The target was the holo-[acyl-carrier-protein] synthase from the TACK group of archaea, an enzyme type that attaches the phosphopantetheine arm to acyl carrier protein.

Target sequence: MPLRIGVDVLSIERIRMATERRGERFLQRAFTVNEVRECLSSSNPYPCLAGKFAAKEAVYKALQRAPVSGLRWREIEILTEEERPNVKLNGKMAEDSFKKGIGEICVSITHDMRSGTAIAVALAEHPEDRNLGLSIGKRGGVY

The binder was a minibinder of 90 residues, built mostly from helices.

Starting design: DSVEEDVEFLKRPRFNTEFTEEELEAVGIDSRELIRLLKNMFIGKEGREPLRDFLEKLESIDLDEIENEDLREFIEILIDFIKDFLEENQ

In silico complex, binder last:
């Protein structure tokens, strides 16, 4: 059984460059209003934006057994709740995940400011994992 | 779509992270331990010693012996992630 773990690494400087190249259009395409607002609460929003985008990519990889047509990065929303990143799926991403029986999705983000990178790791509970006792979220840790 | 191209510019080359339990076990990764560790990190219950122990196991893997390039990169990213996580919580 494949484990549904996604990882991603993203350069903070690349987020800055994309933003400078396209301005608000890039941000609106890649992030929700809530995500941008959260990151703009800091004087340097780019580490926050890089972390959220790395998290979106990690979540997408963790969901890879569900084909996603017309993927829009805004449909994977990463907001801070209780001092931790929280994943919310919306739109077609949410509909496809629900039809496939995808359970809880979790993500964690770190930053290495020396290398200027964000790293994200995501775990998504697939229905096959429940049959093997590899549940996440509802039952706490892995047994 | 030019915005879509900018999003692709952000990404490193995509790699597959669909690994079977058998593939992970073959390179010395206990898949149940990995999942337990990640879940505890997600909910903030992980102790530093289990993370350091698991990191030591990951670093002992002979990455040059792994033919699957996607698996090799996955392990490298996990190592970096755990190191960063431990440093951020000091």

Three of its helices met the target. Helix 1 lay beside target helices carrying R14, R22, F26, R29 and F53. There the binder's L10 and V7 covered apolar side chains, while D1 and E4 formed salt bridges with the target's R29, and D6 formed one with R22. In the loop after helix 1, the binder's R14 paired with the target's E57, and T17 hydrogen-bonded to the backbone of I5. Helix 3 placed L34, L38, K39 and F42 along target strands, from I5 across to C106–S108 and V121–L123. Helix 5 set F74 and I77 over V7, with I77 also reaching V9, and F81 over S108, T110, I119 and V121. Near its end, D84 touched T110 but sat close to the target's D112, which has the same charge, and E88 hydrogen-bonded to the backbone of H111.

Every structure here was modelled, and every rise, fall or tie in affinity is a computed estimate, not a measurement. Each variant was compared with the template, meaning the best design up to that point. As each mutation is introduced, it is worth guessing the result before reading on.

The first variant combined two mutations: E to A at position 21, in helix 2, and D to N at position 80, in helix 5. E21 had no lasting contact with the target, and D80 only grazed I119. Predicted affinity decreased, and the template was kept. A21 and N80 made no better contacts than their predecessors, but the binder shifted and its V7 no longer touched the target's F53. That lost apolar contact may have contributed, though the pair of mutations cannot be separated.

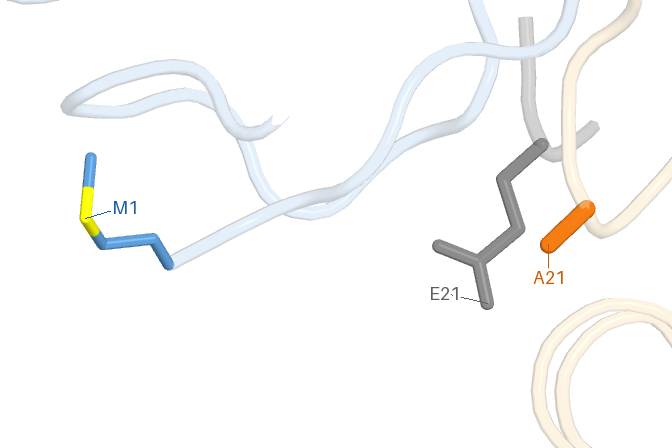
E21A, with the old side chain in gray, the new one in orange and the target's M1 in blue. In every panel, a dashed line is a polar contact in that particular model; the discussion ignores those that don't recur across predictions.

The next variant carried D to N at position 6, in helix 1, and K to H at position 39, in helix 3. D6 had held a salt bridge with the target's R22 and also touched F26; K39 had rested against L123. This variant was predicted to bind worse than the template, which stayed in place. N6 still touched R22 but had lost the salt bridge, while H39 reached L3 as well as L123. Asparagine has no charge to offer an arginine, which probably hurt, although the histidine came along with it and the pose moved.

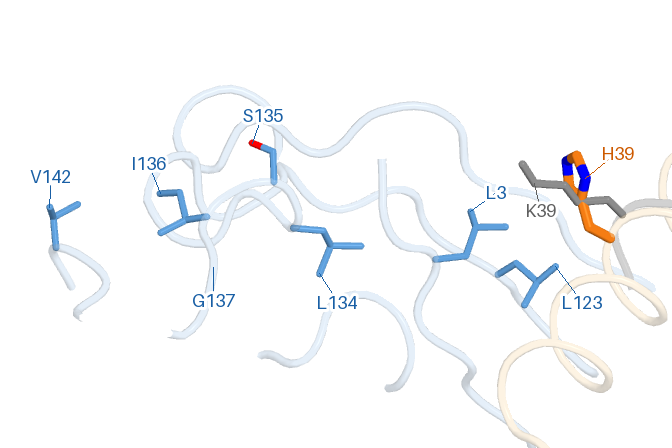
K39H, shown with the target's L3, L123, L134 and I136.

Two apolar side chains were then changed together: L to I at position 10, in helix 1, and F to L at position 42, in helix 3. The binder's L10 had sat among the target's own L10, R14, I15, F26 and F53. F42 had covered C106, V107, S108, V121, A122 and L123. The variant ranked worse in the predictions and was set aside. I10 kept most of its neighbors, but L42 no longer reached V121 or A122. A likely reason is that leucine is smaller than phenylalanine and covered less of this apolar surface, though the change at position 10 may have shared in the loss.

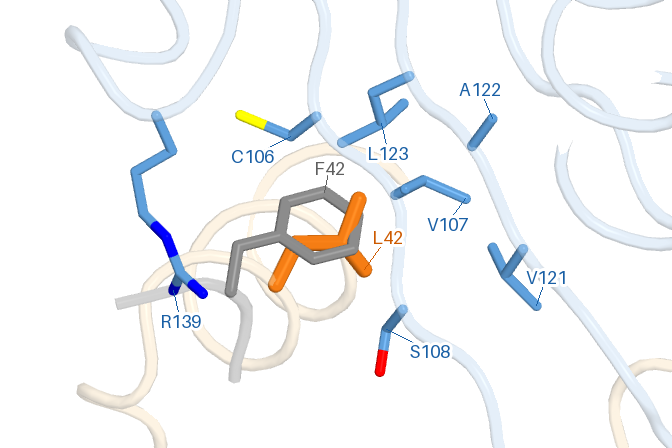
F42L, shown with the target's C106, V107, S108, V121, A122 and L123.

A single mutation followed, L to I at position 38 in helix 3, where the leucine had touched I5 and V121. It made a poorer predicted binder, so L38 remained in the template. I38 kept both contacts and added L123, yet elsewhere the binder lost the salt bridge between its R14 and the target's E57, as well as T17's hydrogen bond to the backbone of I5. The loss of those polar links may have outweighed the small local gain.

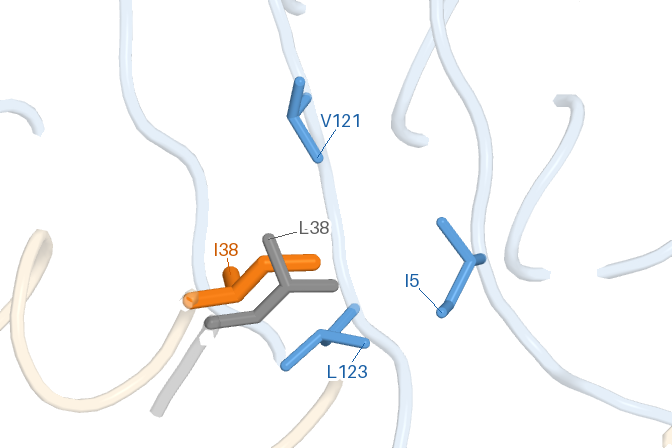
L38I, shown with the target's I5, V121 and L123.

Position 21 was revisited with E to G, this time alongside R to K at position 36 in helix 3. Neither original residue had a lasting contact with the target. Predicted affinity decreased by a large margin, and the template was unchanged. The new residues made no steady contacts either, but the pose shifted and E88 lost its hydrogen bond to the backbone of H111. Glycine loosens helices, which might have disturbed the fold, but the contacts only partly account for so large a drop.

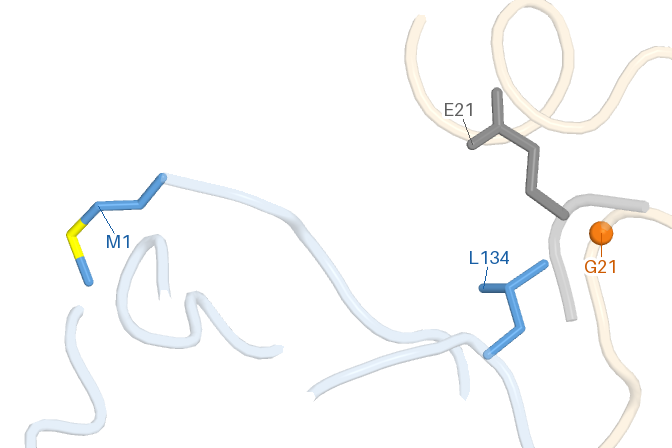
E21G, shown with the target's M1 and L134.

Next came F to Y at position 15, in the loop after helix 1, and F to W at position 42. F15 had touched the target's V7, and F42 had its broad apolar contact with the strands. The pair was predicted to bind far worse, and both phenylalanines were retained. The model gave no trustworthy placement for this variant, so its new contacts cannot be read. One possibility is that tryptophan was too bulky for the space phenylalanine had filled, but the tyrosine may equally have been at fault.

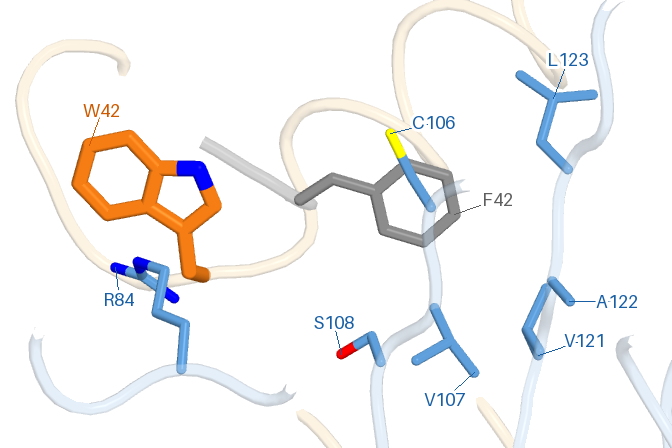
F42W, laid onto the earlier design's pose, with the target's R84, C106, V107, S108, V121, A122 and L123.

Another pair joined T to A at position 17, in the same loop, with F to N at position 42. T17's side chain had hydrogen-bonded to the backbone of I5. The variant ranked far worse by prediction, leaving the template as it was. A17 had only slight contact with the target. N42 hydrogen-bonded to S108 and to the backbone of I109 and touched P85, but it gave up the apolar contacts of F42, and the whole pose shifted. A small polar side chain probably could not replace a large aromatic one on this greasy surface, though the threonine's lost hydrogen bond may also have counted.

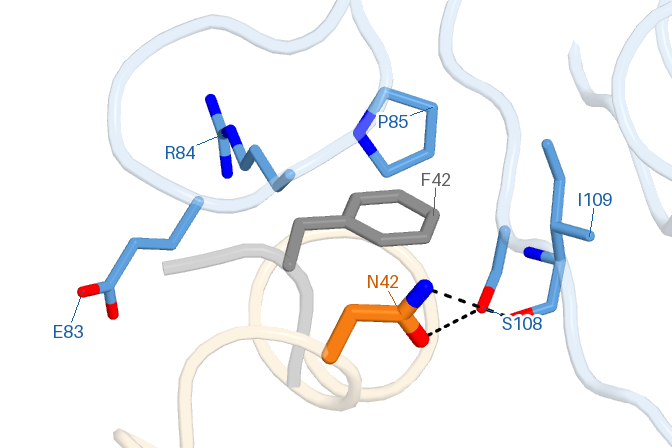
F42N, with the old binder laid onto the new pose and the target's R84, P85, S108 and I109 drawn.

In helix 5, F was changed to L at position 81. The phenylalanine had touched S108, T110, I119 and V121. This variant was a far poorer predicted binder, and F81 was kept. No dependable pose emerged, so the new contacts are unknown. Since nothing else had changed, the loss can be assigned to this position; leucine's smaller size and lack of an aromatic ring are the likely reasons.

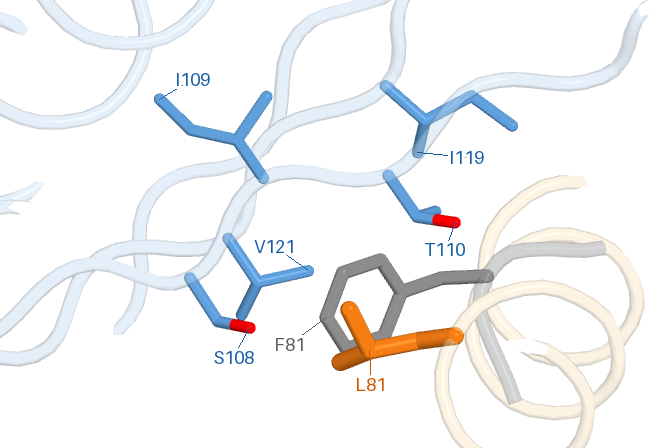
F81L, shown with the target's S108, I109, T110, I119 and V121.

One helical turn earlier, I was changed to K at position 77. The isoleucine had rested on V7 and V9. Predicted affinity again decreased greatly, so the template kept its isoleucine. The modelled placement was too uncertain to interpret, but a charged lysine is plainly a poor match for two valines, and this was the only mutation made.

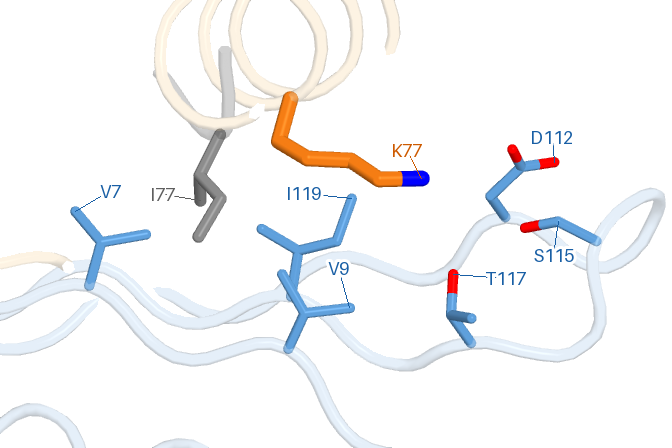
I77K, shown with the target's V7, V9, D112 and I119.

The following variant changed N to Q at position 16, in the loop between R14 and T17. The asparagine had no steady contact with the target. The variant was predicted to bind better, and Q16 was carried forward in a new template. Q16 made no lasting contact either, and the model even lost two others: R12 with V9, and F42 with V121. The contacts therefore do not explain the gain.

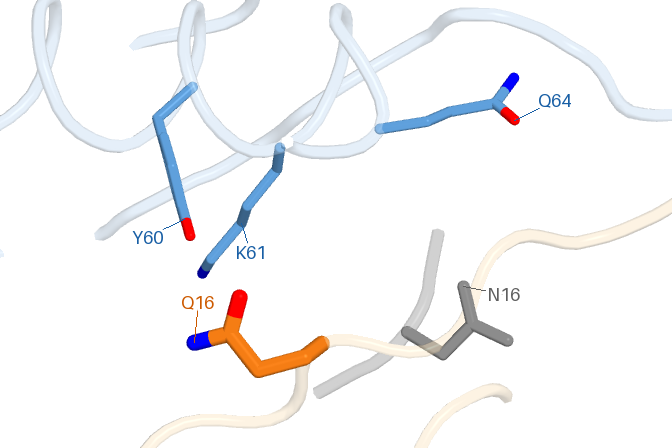
N16Q, shown with the target's Y60, K61 and Q64.

On this template, D was changed to F at position 6. As before, the aspartate touched R22 and F26 and held the salt bridge with R22. The result was a much worse predicted binder, and D6 stayed. The variant's pose could not be trusted. An uncharged aromatic ring cannot form the salt bridge with R22, which probably explains at least part of the fall, and here no second mutation clouds the comparison.

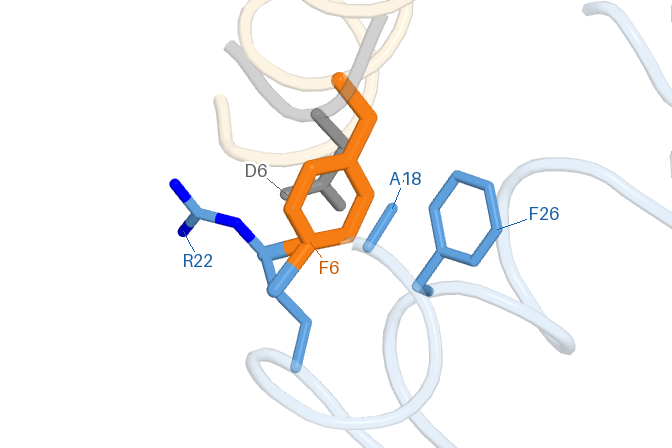
D6F, shown with the target's A18, R22 and F26.

Two mutations then went in together: F to I at position 19, in the loop before helix 2, and K to P at position 39, in helix 3. F19 shared a backbone-to-backbone hydrogen bond with L3, while K39 now touched L123, L134 and I136. The variant ranked far worse in the predictions and was dropped. It had no reliable pose to compare. Proline tends to break helices, so it may have disrupted helix 3, but the mutation at position 19 could have contributed.

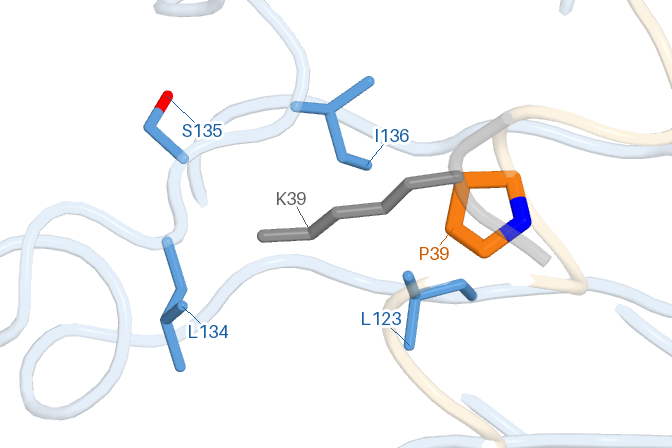
K39P, laid onto the earlier design's pose, with the target's L123, L134, S135 and I136.

The next pair was R to P at position 12, in the loop after helix 1, and D to I at position 84, in helix 5. R12 had no steady contact in this template; D84 touched T110 with D112's like charge nearby. Predicted affinity was essentially unchanged, and the template was not replaced. I84 touched both T110 and D112, and the binder's P13 gained contacts with Y60 and W73. Against that, V3 lost R29, V7 lost F53, and E21 lost a backbone-to-backbone hydrogen bond with M1. These gains and losses may simply have offset one another.

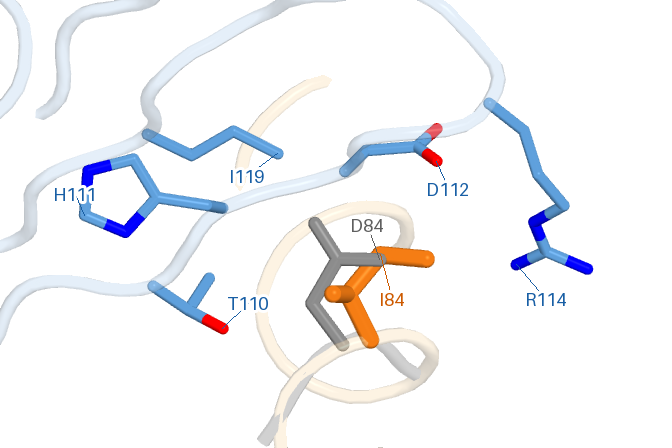
D84I, shown with the target's T110, H111, D112, R114 and I119.

Position 42 was tested again with F to V, together with G to E at position 44, in the loop after helix 3. F42 was touching C106, V107, S108 and L123, and G44 just brushed R84. The pair was predicted to bind far worse, and neither mutation was kept. V42 held on to C106, V107 and S108 but lost L123; E44 did no more than brush R84. Valine is apolar but probably too small to fill the space, although the added glutamate prevents a firm verdict.

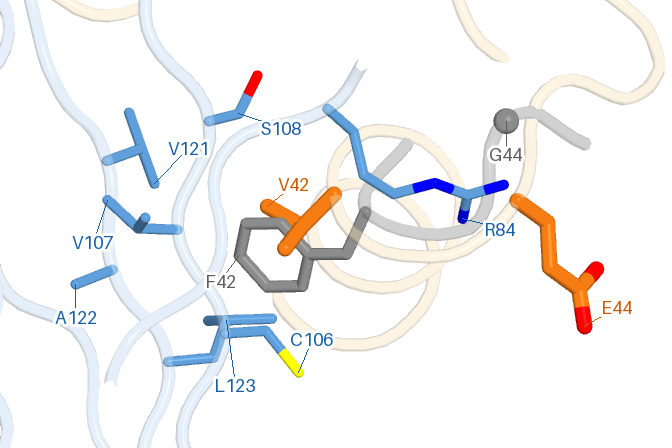
F42V and G44E, shown with the target's R84, C106, V107, S108, V121, A122 and L123.

A lone mutation, E to S at position 5, altered a helix 1 residue with no steady contact with the target. It came out level with the template in predicted affinity and was not carried forward. S5 made no steady contact either, and the one noted loss was E21's backbone hydrogen bond with M1. With no target residue nearby, the side chain at position 5 probably mattered little.

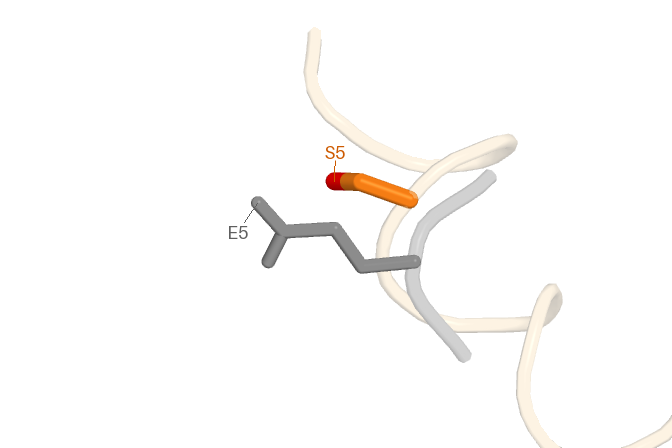
E5S, with no target residue close enough to be drawn.

Then Q to V at position 16 was paired with I to D at position 77. Q16 had no steady contact, while I77 still rested on V7 and V9. The variant was predicted to bind much worse, and the template held. Its placement was too doubtful to yield contacts. Aspartate, like lysine earlier, would put a charge against apolar valines, a probable cause, though the valine at position 16 was not tested separately.

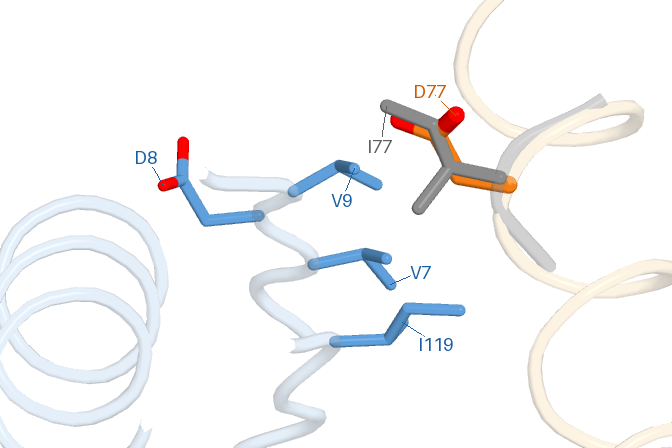
I77D, shown with the target's V7, D8, V9 and I119.

Finally, E to Q at position 21 was combined with D to S at position 84. E21 shared its backbone hydrogen bond with M1, and D84 touched T110 near the like-charged D112. This variant ranked better by prediction, and both mutations were carried forward. S84 still touched T110 and now hydrogen-bonded to it through its own backbone. E88 also gained a hydrogen bond to T110, F81 reached A120, and I35 reached L134. In exchange, Q21 had only slight contact with M1, F85 lost T110, and I43 lost a backbone hydrogen bond to R84. Serine removed the like charge near D112, which may have helped, but isoleucine had done so without a net gain, so charge relief alone is not a sufficient explanation.

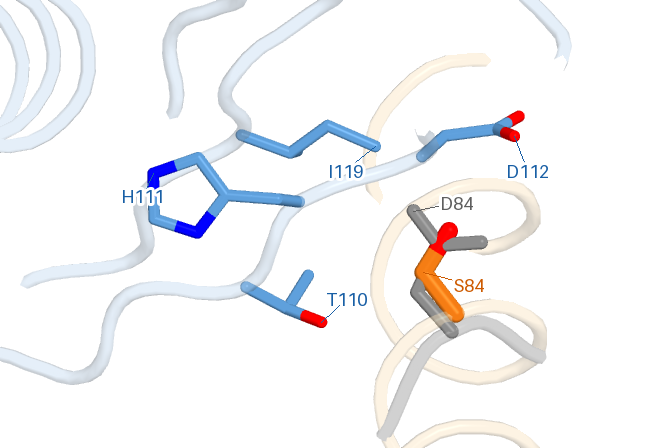
D84S, shown with the target's T110, H111, D112 and I119.

The overall best was therefore the starting design with Q16, Q21 and S84, and its predicted affinity was far higher than the start's.

Final design: DSVEEDVEFLKRPRFQTEFTQEELEAVGIDSRELIRLLKNMFIGKEGREPLRDFLEKLESIDLDEIENEDLREFIEILIDFIKSFLEENQ

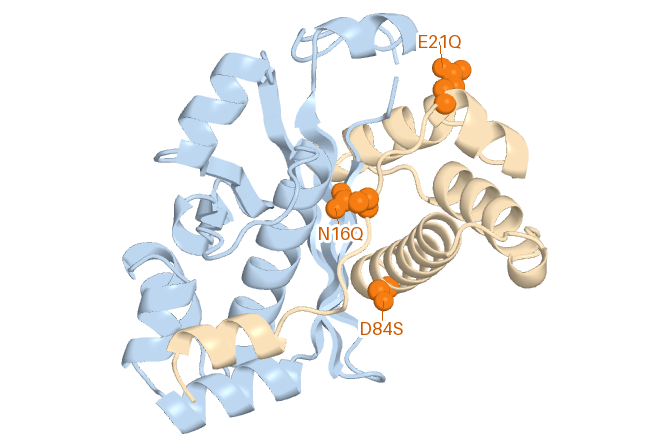
The whole final complex, with the target in pale blue, the binder in pale orange and the side chains changed from the start as orange spheres.

Taken together, the predictions favor a binder that lays large apolar side chains over the target's strands. F81 is the clearest case: shortening it to leucine, on its own, was predicted to cost a great deal. Position 42 also appears to need phenylalanine, as leucine, tryptophan, asparagine and valine all ranked worse, though each arrived with another mutation. Position 77, facing V7 and V9, favors an apolar side chain: lysine alone fared far worse, and aspartate did so in a pair. At position 38, even the close swap from leucine to isoleucine was unfavorable.

Beside the target's R22, the predictions favor a negative charge at position 6. Phenylalanine there was strongly disfavored by itself, and asparagine ranked worse in company with another change. Near T110 and D112, serine at position 84 looks promising, but its gain came together with Q21. Isoleucine there was neutral in its own pair.

Away from direct contact, results were harder to foresee. Q16 helped for no visible reason, and S5 changed little. At position 21, alanine and glycine appeared in worse-ranked pairs and glutamine in a better one, so its own effect remains open. The predictions advise against charges facing the valines, undersized replacements for F81 and probably F42, and, more tentatively, proline within helix 3.